# Tuning a minibinder against a DUF6314 protein

The target is a DUF6314 domain-containing protein from Azospirillaceae.

Target sequence: MSSVEVAAVEPNARVLPVADLRVFLTGAWRISRTISDARSGQDGGFEGRAVFAPLPDGGLLLTESGTMRLGGYAGPAEQTYRYAFPEGPGRAQVFRHDGMPFHELDLTTGSADAVHLCGADLYRGSFRVERHDEWVVEWSVNGPRKDYHMVTRHIRAAKDGEQA

Starting minibinder: MKKPRYYKARANDFGGPYYRILIKDDPDDEENEQLKAGKEVLEILPPNPDIEEITEEEYKKLEKEMR

Here is the predicted structure of the unmutated complex.
Amino acid sequence: MSSVEVAAVEPNARVLPVADLRVFLTGAWRISRTISDARSGQDGGFEGRAVFAPLPDGGLLLTESGTMRLGGYAGPAEQTYRYAFPEGPGRAQVFRHDGMPFHELDLTTGSADAVHLCGADLYRGSFRVERHDEWVVEWSVNGPRKDYHMVTRHIRAAKDGEQA
Amino acid sequence: MKKPRYYKARANDFGGPYYRILIKDDPDDEENEQLKAGKEVLEILPPNPDIEEITEEEYKKLEKEMR
Repeated sequence: MSSVEVAAVEPNARVLPVADLRVFLTGAWRISRTISDARSGQDGGFEGRAVFAPLPDGGLLLTESGTMRLGGYAGPAEQTYRYAFPEGPGRAQVFRHDGMPFHELDLTTGSADAVHLCGADLYRGSFRVERHDEWVVEWSVNGPRKDYHMVTRHIRAAKDGEQA
Repeated sequence: MKKPRYYKARANDFGGPYYRILIKDDPDDEENEQLKAGKEVLEILPPNPDIEEITEEEYKKLEKEMR
């Protein structure tokens, strides 16, 4: 027999809707990423920063930079994406650095999913905003030579000199 | 010659378009452990990785940009 106690419900126990995605993303985030590769059985990760910098056309340039560890490798790593907001600041089109489309992102409900087929590789992503200063992205990638999962937690970088 | 060798490498399939990594490999280490490990990462993630040997000066510039 178990006892059940009714606890107070947290006002934001699920996800946080984001109406202005461009404003939400802009700035710096500390990121922590886990990488699980089912094919090799190896685990790894990435620790660093993600910076969404304004572009002249109203988009954002995302640069992730830091240290990757995966398998026997450990060293500096980075990647970039471009975010465009052609239908207003609440919804993004995300592009690879080479200009090819990757996925869309709409967090007006606080969460989103994405599916992207790259050749024979299927990318499935999920996104959720837990708080104003924290959001999480998951990717599962499956293909003939790929079977891995990534979880990235973004924590907004602290900003000195301004009271919250 | 006993100086390290330096590389940059790209992987275009690690959660997005291009993922750059840097490799510093000690030529006194005849096993080339960091170069082998970097190649293994690139084989896990994307097809057709691009690995290019670079100068120490270019390595230091890129590493600073990644900080």

Every structure and change in binding described here comes from computation, not from experiment.

## 1. Positions 15 and 19

What happens when the binder changes G to V at position 15, in a loop, and Y to R at position 19, in its second strand?

Prediction: The variant ranks higher and becomes the baseline. V15 trades glycine's backbone hydrogen bond with target Y81 for packing against target R96, F102 and Y123. R19 gives up tyrosine's contacts with target F46, M68 and A77, but forms a salt bridge and backbone hydrogen bond with target E78. Added nonpolar contact and charge pairing could both help.

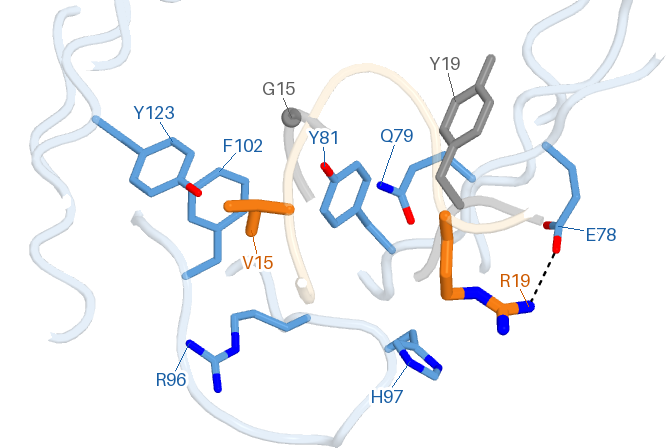
G to V at position 15 and Y to R at position 19 near target E78, H97, F102 and Y123, with old side chains gray, new ones orange and target residues blue. Throughout, dashed lines are the polar contacts of just the one model drawn; some don't hold up in repeat predictions, and the text doesn't count them.

## 2. Position 22

How does L to F at position 22, in the binder's second strand, fare?

Prediction: It ranks far lower, with no reliable binding arrangement. L22 rests against target P76, and its backbone hydrogen-bonds to target P76 and Y73. A rigid aromatic ring may fit too poorly to preserve this pairing.

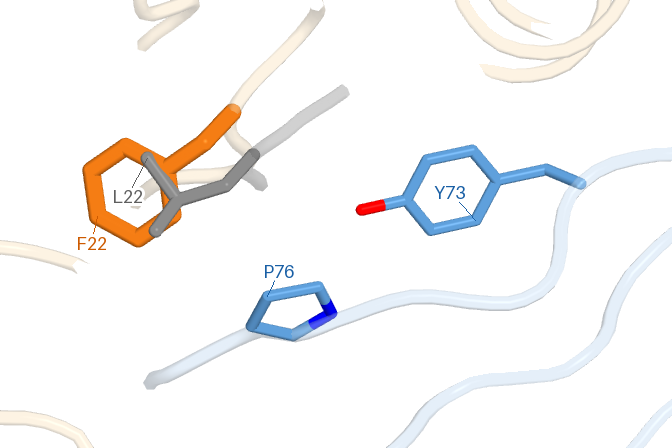
L to F at position 22, with target Y73 and P76.

## 3. Positions 17 and 67

What follows from two binder loop mutations, P to I at position 17 and R to Q at position 67?

Prediction: The pair is expected to destabilize the complex greatly. I17 keeps proline's contacts with target I35, Y148 and M150, but loses its backbone hydrogen bond to target R33. Binder L22 also loses its backbone bond to target P76. Position 67 only grazes the target either way, so the loss of proline's rigidity is the likelier cause.

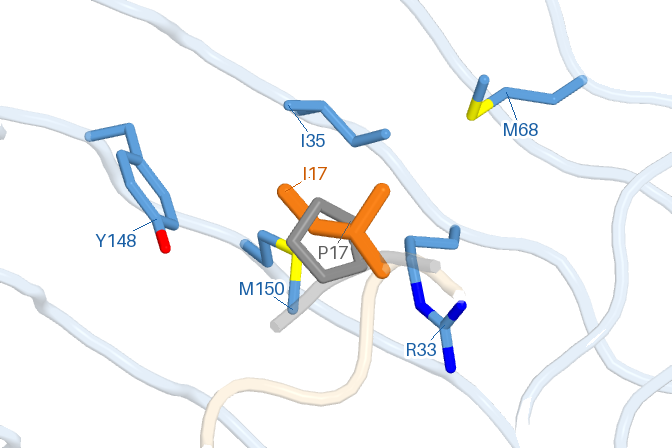
P to I at position 17, with target R33, I35, Y148 and M150.

## 4. Positions 19 and 22

What if the binder's second strand takes R to S at position 19 and L to G at position 22?

Prediction: This variant falls far below the baseline and has no dependable placement on the target. Serine cannot replace arginine's salt bridge to target E78, and glycine has no side chain to lay against target P76. Either loss could loosen the strand.

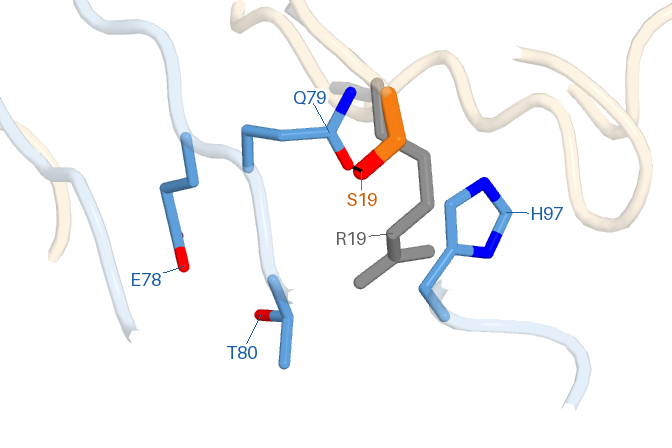
R to S at position 19, with target E78, Q79, T80 and H97.

## 5. Position 14

Does F to M at position 14, in a binder loop, make a difference?

Prediction: The ranking is essentially unchanged, and the baseline stays. Methionine lies against target R96, H97 and D98 as phenylalanine does, and adds a backbone hydrogen bond to target Q79. This polar patch apparently has no special need for an aromatic ring.

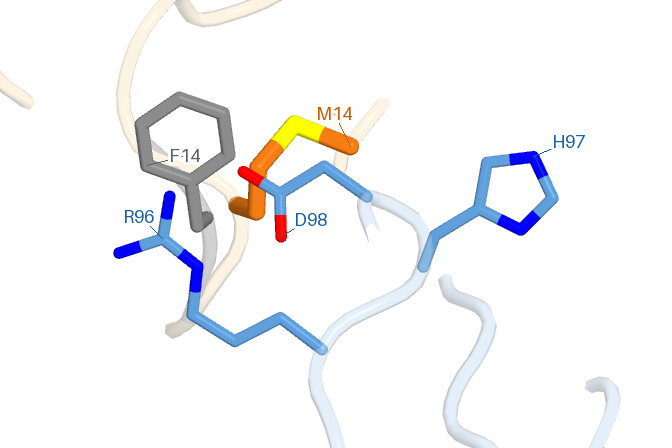
F to M at position 14, with target R96, H97 and D98.

## 6. Positions 34 and 45

How does the binder respond to Q to R at position 34, in its first helix, and L to E at position 45, in the following loop?

Prediction: It ranks much lower, and no trustworthy complex emerges. In the baseline, Q34 hydrogen-bonds to the backbone of target G72 and A74, while L45 touches target Y148. Arginine may be too long for those bonds, and glutamate may put charge where a nonpolar group belongs.

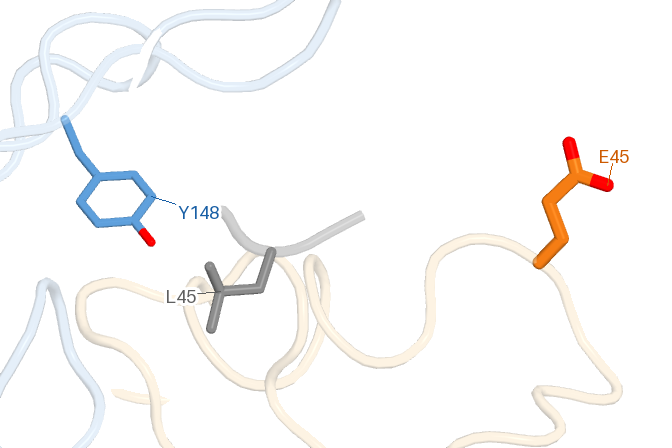
L to E at position 45, overlaid on the baseline's pose, with target Y148.

## 7. Positions 21 and 45

What comes of I to N at position 21, in the binder's second strand, with L to R at loop position 45?

Prediction: The mutations are computed to destabilize the complex severely, leaving its geometry uncertain. Binder I21 normally packs against target Y73 and A77, and L45 against target Y148. Both substitutions put polar groups at hydrophobic contacts, so either could be responsible.

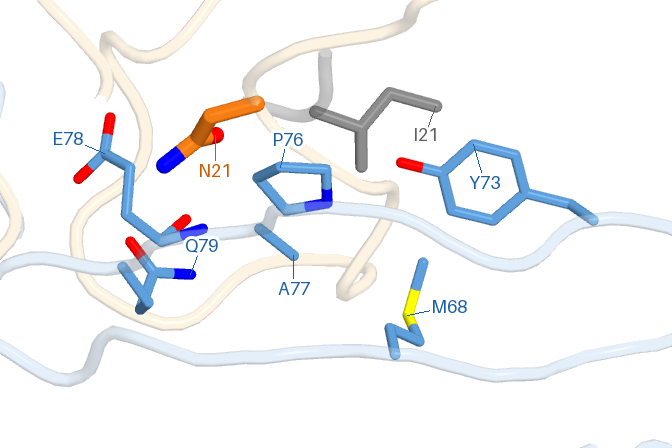
I to N at position 21, overlaid on the baseline's pose, with target M68, Y73, P76 and A77.

## 8. Positions 14 and 30

Where do F to G at position 14 and E to D at position 30, both in binder loops, leave the design?

Prediction: It ranks higher, and both mutations enter the baseline. Phenylalanine's packing against target R96, H97 and D98 disappears, and G14 merely brushes target Q79, Y81 and R96. Position 30 has no lasting target contact before or after. Contacts do not explain the gain, though glycine might let the loop bend more comfortably.

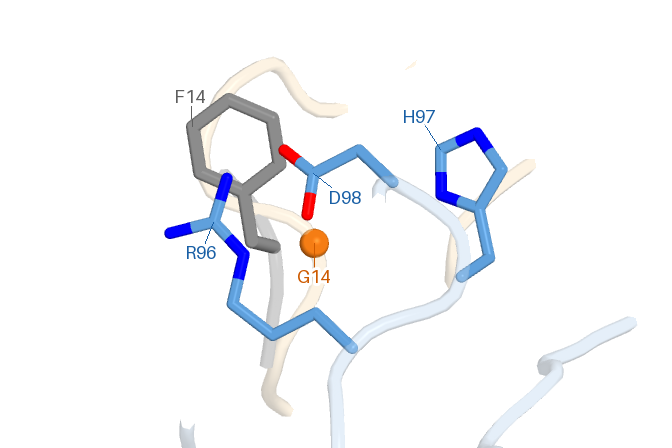
F to G at position 14, with target R96, H97 and D98.

## 9. Position 24

What is the effect of K to Y at position 24, in the binder's second strand?

Prediction: The variant ranks far lower and cannot be placed confidently on the target. K24 makes no persistent target contact, so the interface offers no explanation. The mutation may disturb the binder's own structure.

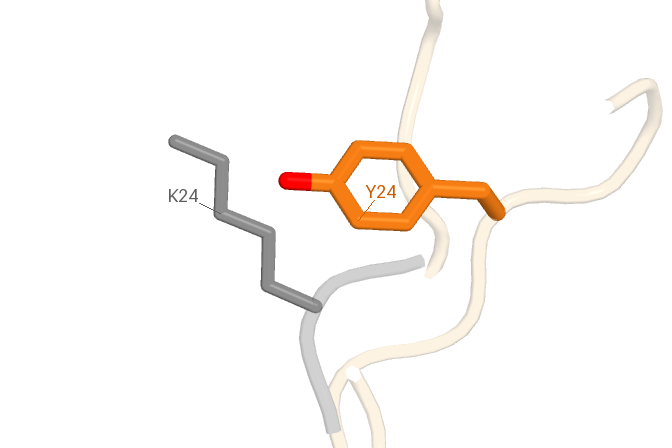
K to Y at position 24, overlaid on the baseline's pose, with no target residue near enough to draw.

## 10. Positions 24 and 66

And if K to Y at position 24 comes with M to I at position 66, in the binder's second helix?

Prediction: The ranking is again far lower, without a reliable pose. Baseline M66 lies across target P76, A77 and E78, but the mutation at position 24 causes such a drop alone, so little can be learned about isoleucine here.

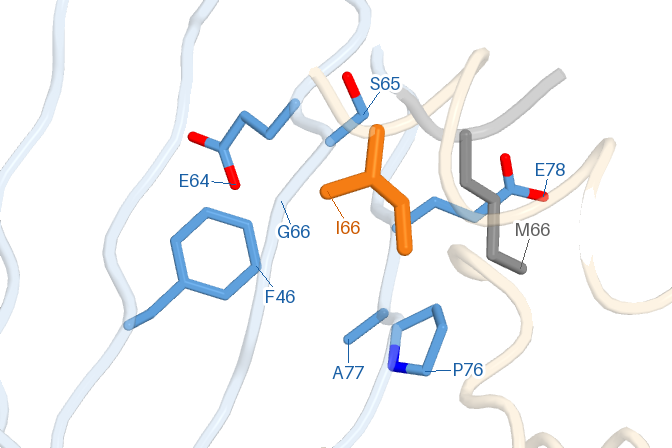
M to I at position 66, overlaid on the baseline's pose, with target S65, G66, P76, A77 and E78.

## 11. Positions 37 and 66

How does A to I at position 37, in the binder's first helix, combine with M to I at position 66?

Prediction: Together they are expected to destabilize the complex. I37 touches target G72 and Y73, as alanine does, but nearby binder Q34 loses its hydrogen bond to target A74. I66 loses target A77 and packs against S65 and G66. Branched side chains may suit one or both helical sites poorly.

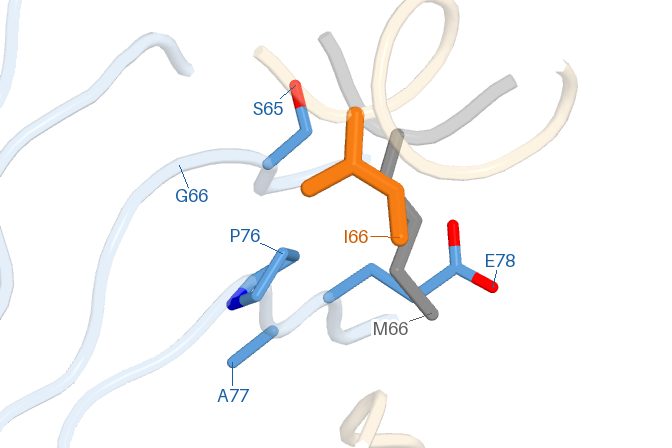
M to I at position 66, with target S65, G66, P76, A77 and E78.

## 12. Positions 17 and 34

What do P to M at position 17 and Q to N at position 34 do for the binder?

Prediction: They rank below the baseline. M17 adds contact with target L70 but, like isoleucine earlier, loses the backbone bond to target R33. The shorter N34 still bonds to target A74 but no longer to G72. These lost hydrogen bonds may outweigh the new contacts.

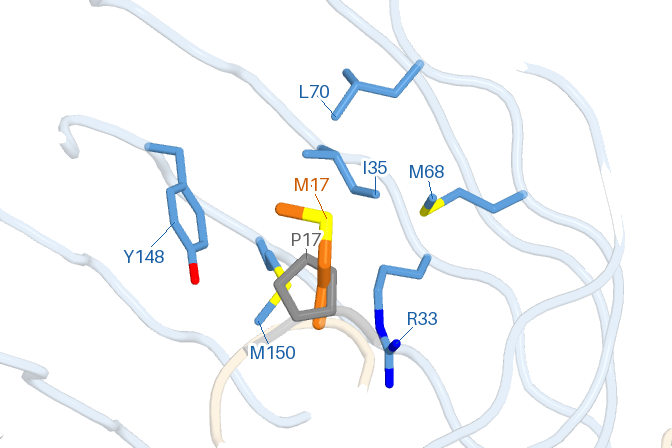
P to M at position 17, with target R33, I35, L70, Y148 and M150.

## 13. Position 66

What does M to A at position 66 do on its own?

Prediction: It is modelled as destabilizing the complex. Binder A66 keeps the backbone bond to target S65 and adds one to target G66, but no longer covers target P76, A77 and E78. Methionine's long reach appears to be worth more than the added bond.

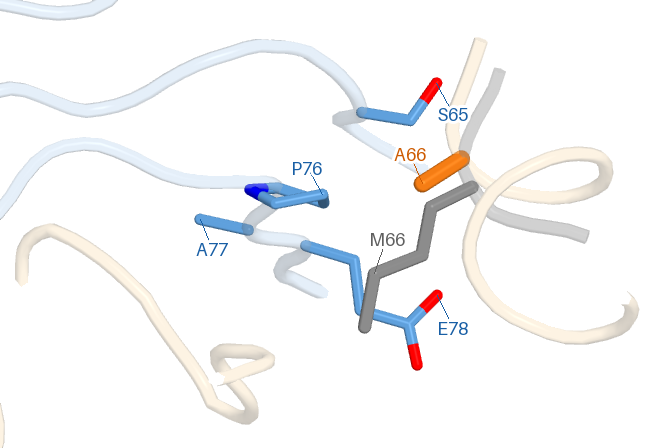
M to A at position 66, with target S65, P76, A77 and E78.

## 14. Positions 38 and 59

How do G to I at position 38 and Y to F at position 59, one in each binder helix, compare with the baseline?

Prediction: The variant ranks lower. Position 38 only skims target Y73 either way, and position 59 loses a faint contact with target P76. Binder Q34, however, loses its bonds to target G72 and A74. Added bulk one helical turn away may displace it.

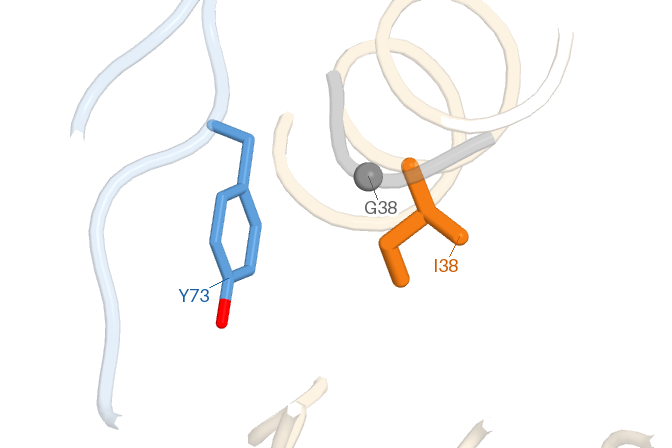
G to I at position 38, with target Y73.

## 15. Position 45

What about L to F at position 45, in the loop after the binder's first helix?

Prediction: This mutation is expected to stabilize the complex and joins the baseline. Leucine, by now only grazing target R145, gives way to a ring that packs against target I35, L70 and Y148. Binder I44 also reaches target L70, and binder E43 forms a salt bridge with target R145. The larger nonpolar side chain seems to fill this hydrophobic patch better.

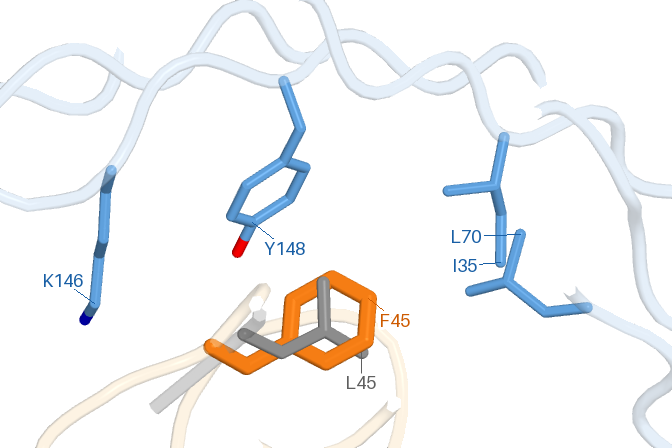
L to F at position 45, with target I35, L70, K146 and Y148.

## 16. Positions 2 and 37

What results from K to S at position 2, near the binder's N terminus, with A to I at position 37?

Prediction: The variant ranks far lower. Position 2 has no stable target contact either way, and I37 keeps alanine's partners, target G72 and Y73. Binder Q34 again loses its bond to target A74, and binder P46 loses target R145 and K146. Crowding at position 37 is plausible, though that mutation is never tested alone.

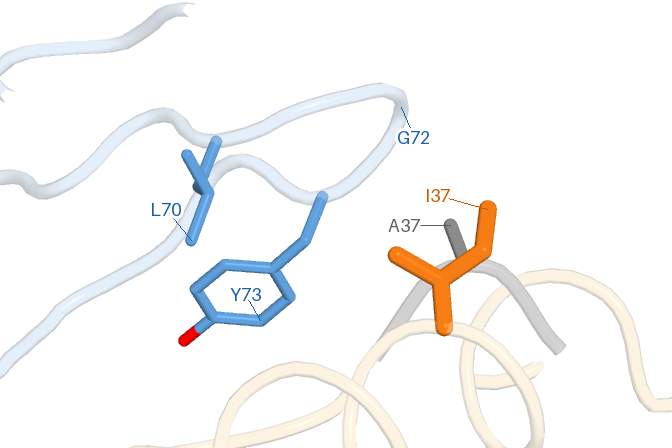
A to I at position 37, with target L70, G72 and Y73.

## What this target favors

The best design is variant 15, which ranks far higher than the start and has a confidently predicted interface. It carries G14, V15, R19, D30 and F45.

Final sequence: MKKPRYYKARANDGVGPYRRILIKDDPDDDENEQLKAGKEVLEIFPPNPDIEEITEEEYKKLEKEMR

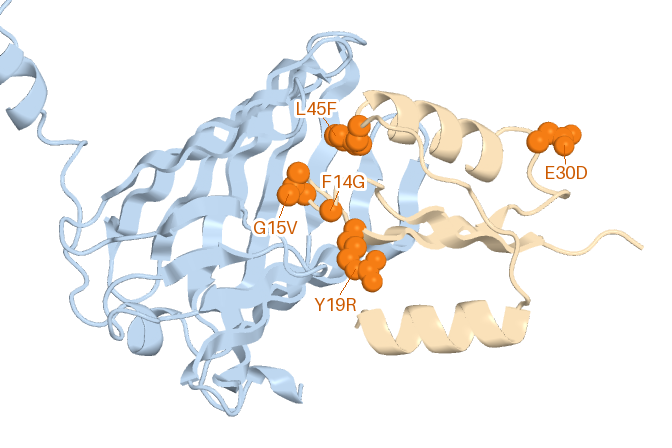
The final complex, with the target pale blue, the binder pale orange and side chains that differ from the start as orange spheres.

The predictions favor a binder strand that pairs its backbone with target P76 and E78. Along it, they favor arginines at positions 19 and 20 beside target E78 and Q79, and aliphatic I21 and L22 against target Y73, P76 and A77. The preceding binder loop does best with G14, a small hydrophobic V15 against target F102 and Y123, and rigid P17 against target Y148 and M150.

Elsewhere, the predictions favor aromatic F45 on the target's I35, L70 and Y148 patch, and long, flexible M66 across target P76 to E78. Binder Q34 appears to have the right length to bond with the backbone of target G72 and A74.

They disfavor phenylalanine at binder position 22, tyrosine at 24 and alanine at 66. With less certainty, because these mutations come in pairs, they also argue against bulk at 37 or 38, a polar residue at 21, charge at 45 and replacing P17.